# Nanobody mutations against a molybdopterin synthase sulfur carrier subunit

The target is a bacterial molybdopterin synthase sulfur carrier subunit.

Target sequence: MISESPVVTVHIPPPLRPYVDGHEEVTASGDTVGEVLVAVGHEYPAFCRKVLQADGSLLAGFAIYLGPTSVRRLEGLATPVEMEELVSIVPTGEAD

Starting nanobody, numbered sequentially rather than by an antibody scheme: EVQLVESGGGLVQAGGSLRLSCVASGIGATLGLAAWYRQPPGNERDWVATILLQFAAYADSVKGRFTVSRDNAKNTLYLQMNSLEPEDTATYYCWDVLRDIWGQGTLVTVSS

All structures and outcomes here are computed predictions, untested by experiment.

## Candidate 1: L98E

The starting nanobody is the baseline. Its Leu98, in CDR3, packs against target Cys48, Arg49, Leu52 and Ala54. What happens with glutamate there?

Prediction: The candidate is far less likely to bind, by the model, and has no reliable pose. Although target Arg49 offers a positive charge, the patch is otherwise largely nonpolar, and burying a carboxylate there is probably costly.

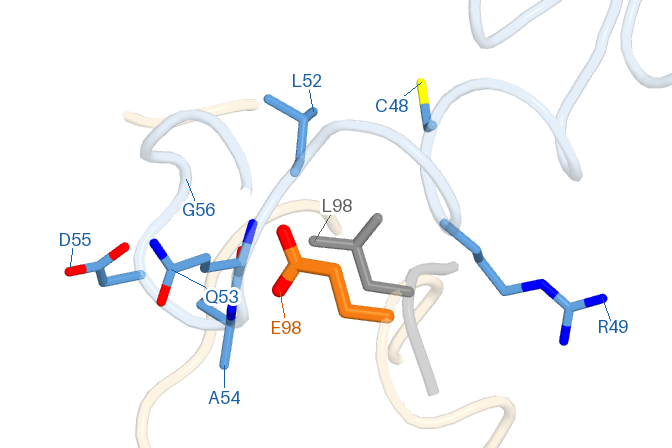
L98E near target Cys48, Arg49, Leu52 and Ala54, with the old side chain gray, the new one orange and target residues blue. Only one of the repeated predictions is pictured each time, with dashes for its possible hydrogen bonds; only those that persist from model to model count as bonds in the text.

## Candidate 2: F55D

Binder Phe55, in CDR2, rests on target Gly34 and Glu35 in a helix and Leu77 and Ala78 in a loop. How does aspartate compare?

Prediction: Predicted binding is much weaker, and no convincing complex forms. Aspartate probably cannot replace the broad ring that spans helix and loop, and it may also repel target Glu35.

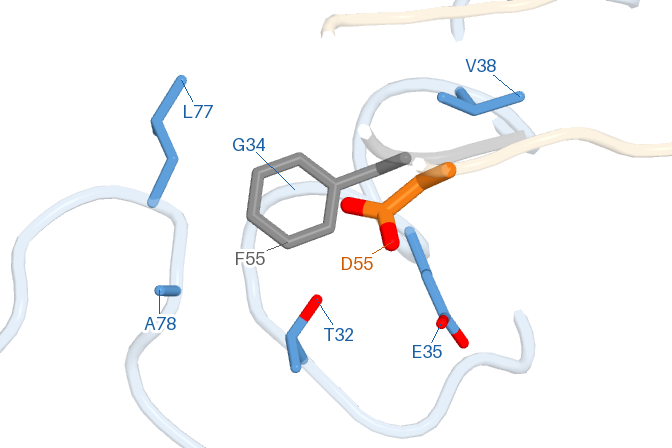
F55D beside target Gly34, Glu35, Leu77 and Ala78.

## Candidate 3: T30R and F55D

Binder Thr30, in CDR1, touches target Asp55. What follows if it becomes arginine while aspartate replaces Phe55 against target Gly34, Glu35, Leu77 and Ala78?

Prediction: The pair is far inferior by the score, with an uncertain placement. Arginine could in principle pair with target Asp55, but it does not rescue F55D, which is enough alone to cause such a loss.

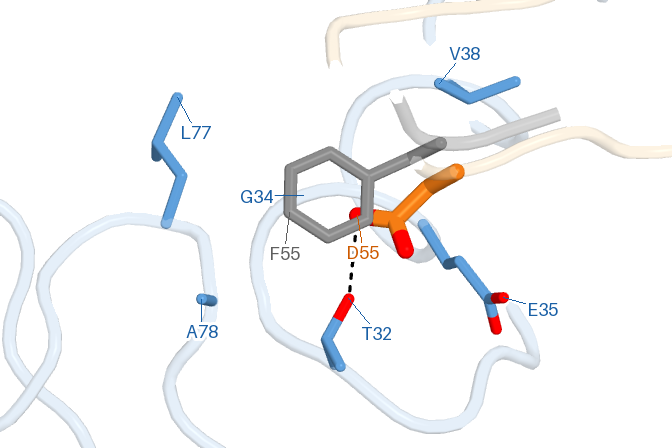
F55D with target Glu35, Val38 and Leu77.

## Candidate 4: V97I

In CDR3, binder Val97 packs on target Pro45 and hydrogen-bonds through its backbone to target Arg49. Does the slightly larger isoleucine matter?

Prediction: The score is about level, and the baseline stays. Ile97 keeps both interactions, so the extra carbon seems to fit without finding anything new to touch.

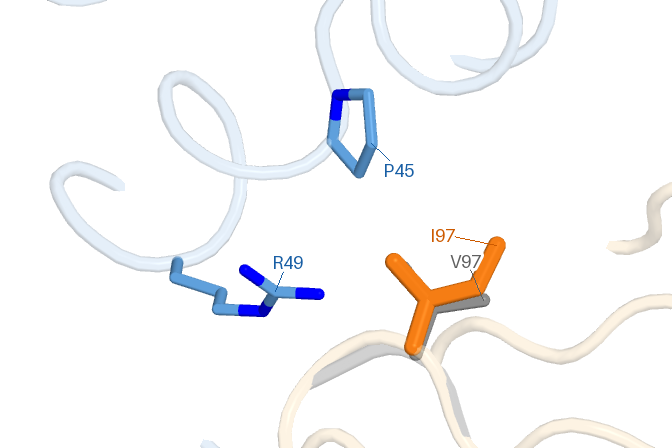
V97I beside target Pro45 and Arg49.

## Candidate 5: G32S and F55G

Binder Gly32, in CDR1, makes a backbone-to-backbone hydrogen bond with target Ala54, while Phe55 covers target Gly34, Glu35, Leu77 and Ala78. What do serine and glycine, respectively, do in their places?

Prediction: This candidate is predicted to bind far worse and cannot be docked with confidence. Glycine removes the ring's packing entirely, and serine may crowd a close backbone contact, but their effects cannot be separated.

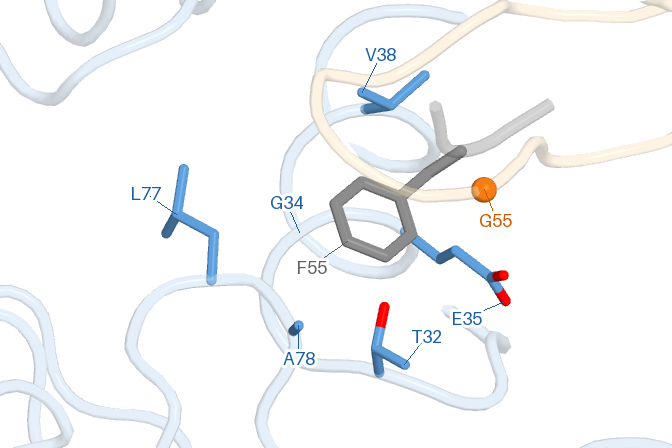
F55G near target Gly34, Glu35, Leu77 and Ala78.

## Candidate 6: R99I and D100T

In CDR3, binder Arg99 only grazes target Ala54, while Asp100 lies against target Arg49 and forms a salt bridge with it. How does an uncharged isoleucine and threonine pair fare?

Prediction: Binding is much less likely, by the model, and no dependable pose emerges. Losing the salt bridge is a plausible cause, though R99I could also alter the loop's shape.

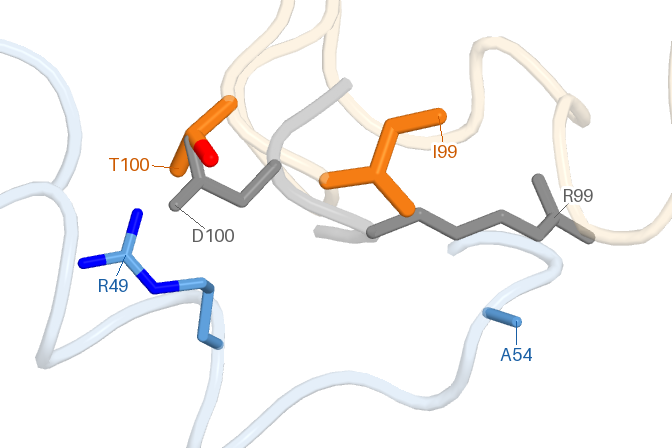
R99I and D100T with target Arg49 and Ala54.

## Candidate 7: F55E

Glutamate reaches farther than aspartate. How does it do in place of binder Phe55, against target Gly34, Glu35, Leu77 and Ala78?

Prediction: It is far inferior to the baseline by the score, and the binding geometry is unresolved. As with aspartate, the likely problem is lost ring packing, compounded by a negative charge near target Glu35.

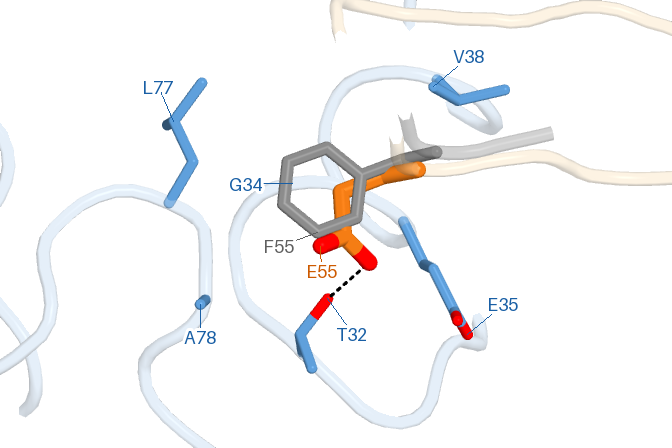
F55E alongside target Gly34, Glu35 and Leu77.

## Candidate 8: T30Q and A57L

Binder Thr30 contacts target Asp55, and Ala57, in CDR2, just brushes target Val38. What comes of lengthening them to glutamine and leucine?

Prediction: The candidate is predicted to bind better and becomes the baseline, carrying both mutations forward. Gln30 still touches target Asp55, while Leu57 packs on target Val38, Ala39 and His42. Covering more of this helix with a nonpolar side chain is a reasonable explanation, but neither mutation is tested alone.

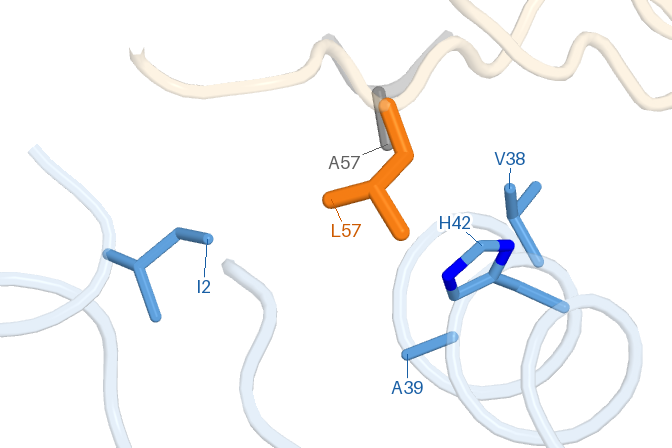
A57L near target Val38, Ala39 and His42.

## Candidate 9: Q30F

The binder's new Gln30 lies against target Asp55. What if it becomes phenylalanine?

Prediction: Predicted binding is weaker, so Gln30 stays. Phe30 touches the same residue, so the contacts alone do not explain the drop. A polar amide may simply suit a charged neighbor better than a nonpolar ring does.

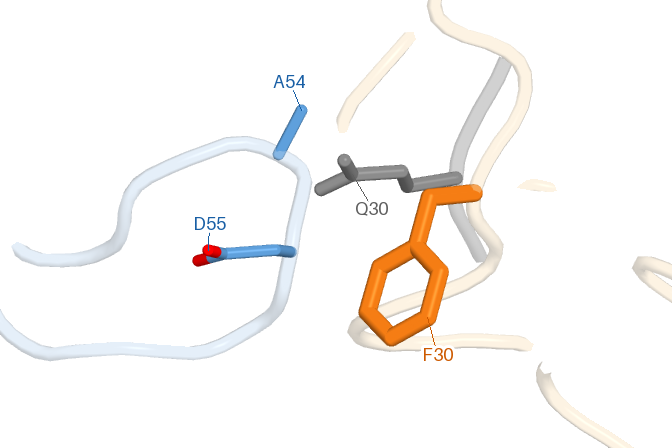
Q30F beside target Ala54 and Asp55.

## Candidate 10: F55M

Methionine is large and hydrophobic, like phenylalanine. What happens when it takes over binder Phe55's place on target Gly34, Glu35, Leu77 and Ala78?

Prediction: The candidate is much less likely to bind, by the model, and finds no settled position. Charge therefore cannot be the whole explanation for the acidic variants. The site appears to need a flat, rigid ring, which can lie close over a helix where glycine leaves room.

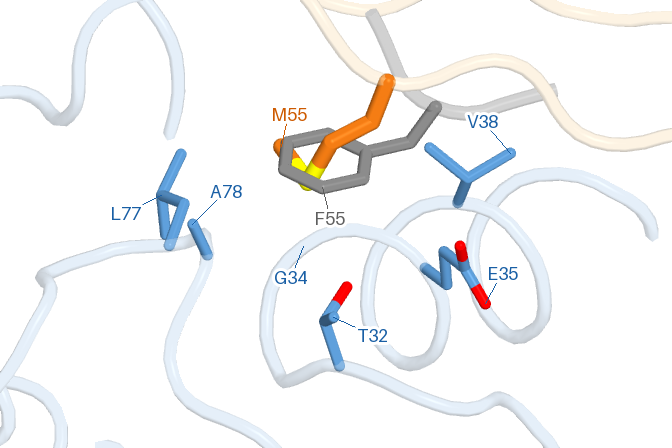
F55M with target Gly34, Glu35, Leu77 and Ala78.

## Candidate 11: F55P and V97I

Proline replaces binder Phe55 at target Gly34, Glu35, Leu77 and Ala78, and isoleucine replaces Val97 at target Pro45 and Arg49. How does the combination compare?

Prediction: It is predicted to bind much worse, with no trustworthy pose. V97I alone made little difference in the earlier baseline, so suspicion falls on proline, which lacks the aromatic surface and constrains the CDR2 backbone.

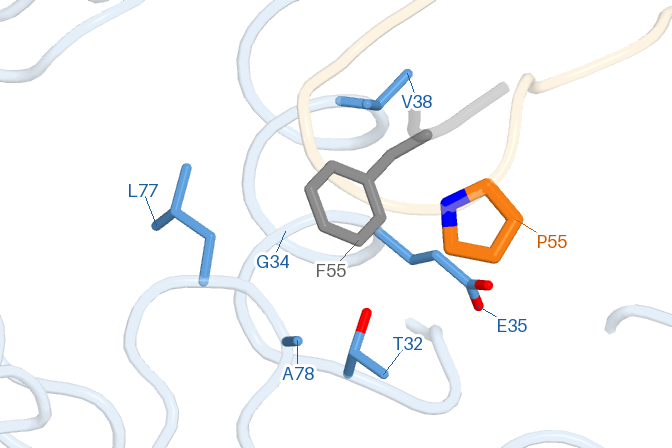
F55P, laid onto the earlier design's pose, near target Gly34, Glu35 and Leu77.

## Candidate 12: G32K and L57T

Binder Gly32 bonds to the backbone of target Ala54, and Leu57 covers target Val38, Ala39 and His42. What is the effect of lysine at 32 and threonine at 57?

Prediction: The candidate is far inferior by the score, and its orientation on the target is unclear. Lysine may obstruct the backbone approach, and the shorter, polar threonine probably covers less helix. Either or both could be responsible.

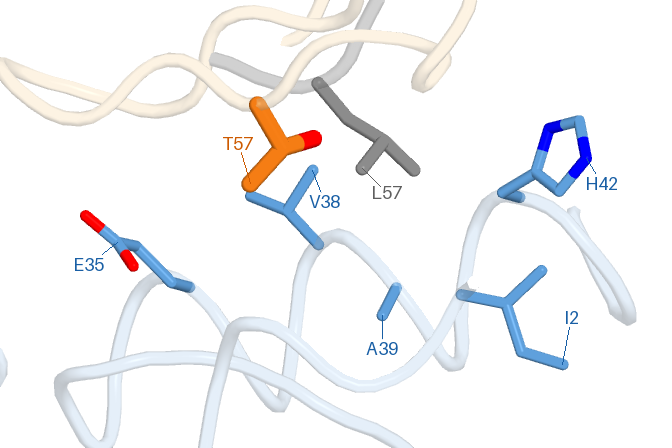
L57T near target Val38, Ala39 and His42.

## Candidate 13: T50A and L53R

In CDR2, binder Thr50 packs against target Val38, and Leu53 against target Gly56. How do alanine at 50 and arginine at 53 perform?

Prediction: Binding is less likely, by the model. Ala50 hardly reaches target Val38, Arg53 only skims target Gly56 and Ser57, and binder Leu57 loses target His42. Looser packing along CDR2 probably accounts for the decline, with each mutation's share unknown.

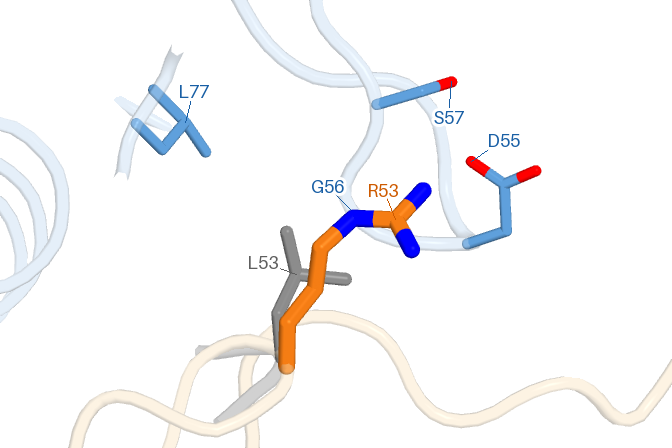
L53R beside target Gly56 and Ser57.

## Candidate 14: L33M

Binder Leu33, in CDR1, touches target Cys48. What changes with the unbranched methionine?

Prediction: Predicted binding is much stronger, and L33M joins the baseline. Met33 keeps target Cys48 and also reaches target Gly41. Its longer, flexible side chain probably fills space beside the helical glycine that branched leucine leaves empty.

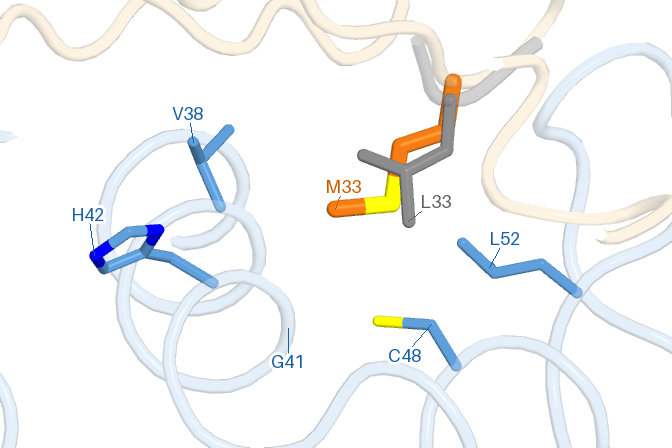
L33M among target Val38, Gly41, His42 and Cys48.

## Candidate 15: L52R and F55V

Binder Leu52, in CDR2, nestles against target Leu37, Val38, Leu52 and Gly56, while Phe55 lies on target Gly34, Glu35, Leu77 and Ala78. What do arginine at 52 and valine at 55 bring?

Prediction: The pair is predicted to bind far worse and yields no credible arrangement. Arginine puts a charge into a hydrophobic patch and valine is much smaller than the ring, so both are plausible causes.

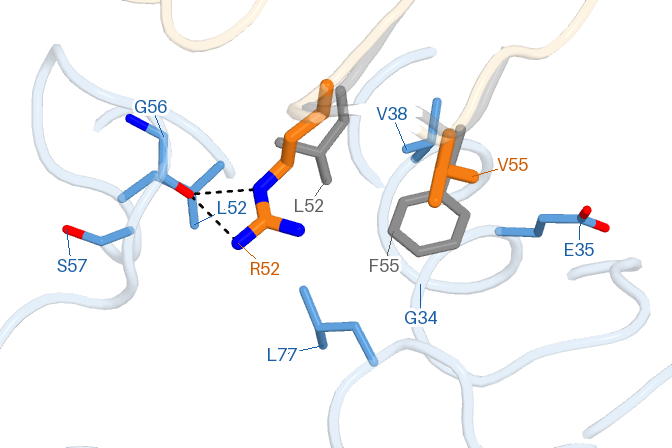
L52R and F55V near target Gly34, Val38, Leu52 and Leu77.

## Candidate 16: G32H

Binder Gly32 meets target Ala54 through a hydrogen bond between backbones. How does histidine behave there?

Prediction: By the score, it is far inferior. His32 packs on target Asp55 and Gly56 and hydrogen-bonds to the Asp55 backbone, but the original bond is gone. Binder Gln30 also loses target Asp55, and Leu98 loses target Ala54. The added bulk seems to displace contacts worth more than those it makes.

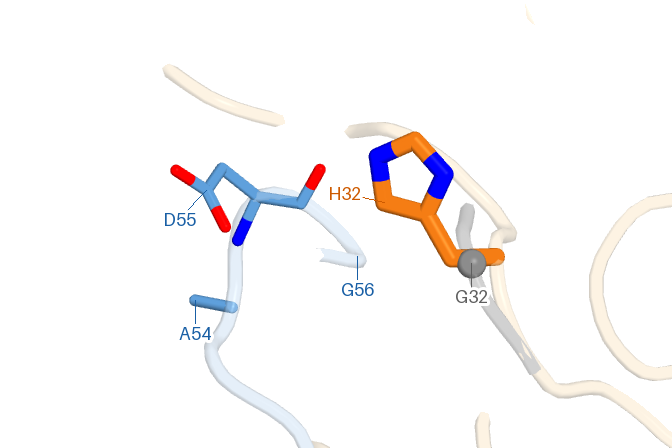
G32H against target Ala54, Asp55 and Gly56.

## Candidate 17: V97D

Binder Val97 rests on target Pro45, with its backbone bonded to target Arg49. What does aspartate do beside that arginine?

Prediction: Predicted binding is far weaker. Asp97 keeps the hydrogen bond and gains a salt bridge to target Arg49, but gives up Pro45. Binder Leu52 picks up target Leu58, while binder Gly32, Thr50 and Leu53 lose target Ala54, Val38 and Gly56, respectively. The binder appears to shift, and the charge pair does not repay the lost fit.

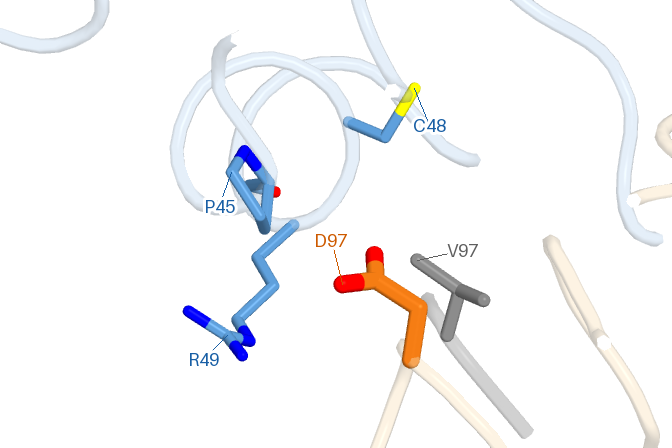
V97D with target Pro45, Cys48 and Arg49.

## Candidate 18: Q30F and G32L

Binder Gln30 touches target Asp55, and Gly32 bonds to the backbone of target Ala54. What results from phenylalanine at 30 and leucine at 32?

Prediction: The model makes this candidate far less likely to bind. Phe30 has no stable contact, and Leu32 packs on target Leu52, Ala54 and Gly56 without the backbone bond. Binder Leu53 gains target Leu52 and Leu58, but binder Leu52, Trp95 and Leu98 lose target Leu52, Pro45 and Cys48, respectively. Q30F alone cost less in an earlier baseline, suggesting that bulk at 32 adds to the damage.

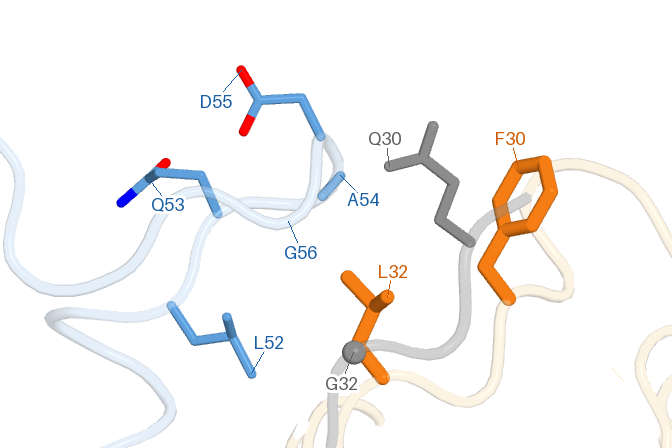
G32L and Q30F near target Leu52, Ala54, Asp55 and Gly56.

## What this target wants

The best design is candidate 14, carrying T30Q, L33M and A57L. It is predicted to bind far better than the starting nanobody, with a confidently modelled interface.

Final sequence: EVQLVESGGGLVQAGGSLRLSCVASGIGAQLGMAAWYRQPPGNERDWVATILLQFALYADSVKGRFTVSRDNAKNTLYLQMNSLEPEDTATYYCWDVLRDIWGQGTLVTVSS

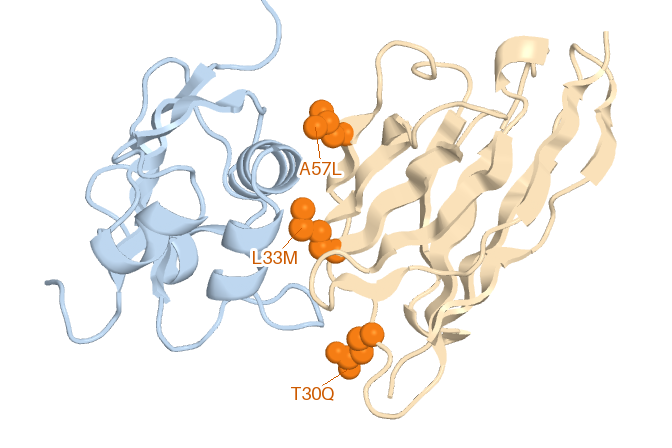
The whole final complex, with the target pale blue, the binder pale orange and side chains that differ from the start as orange spheres.

The predictions favor close nonpolar packing on the target's helices and neighboring loops. Binder position 55 wants phenylalanine across target Gly34, Glu35, Leu77 and Ala78, and even methionine is no substitute. Position 33 prefers methionine to leucine, reaching target Gly41 as well as Cys48. Leucine suits position 98, and valine or isoleucine suits 97, over target Pro45. Leucines at 52, 53 and 57 and Thr50 look worth keeping, though the evidence comes from paired mutations. Binder Trp47 and Trp95 pack on target His42 and Pro45 but are never varied.

Among polar contacts, the predictions favor glycine at binder position 32 for its backbone bond to target Ala54, glutamine over phenylalanine at 30 beside target Asp55, and probably Asp100 for its salt bridge to target Arg49. They disfavor acidic side chains at binder positions 55, 97 and 98, bulk at 32, and new contacts gained at the expense of the existing fit.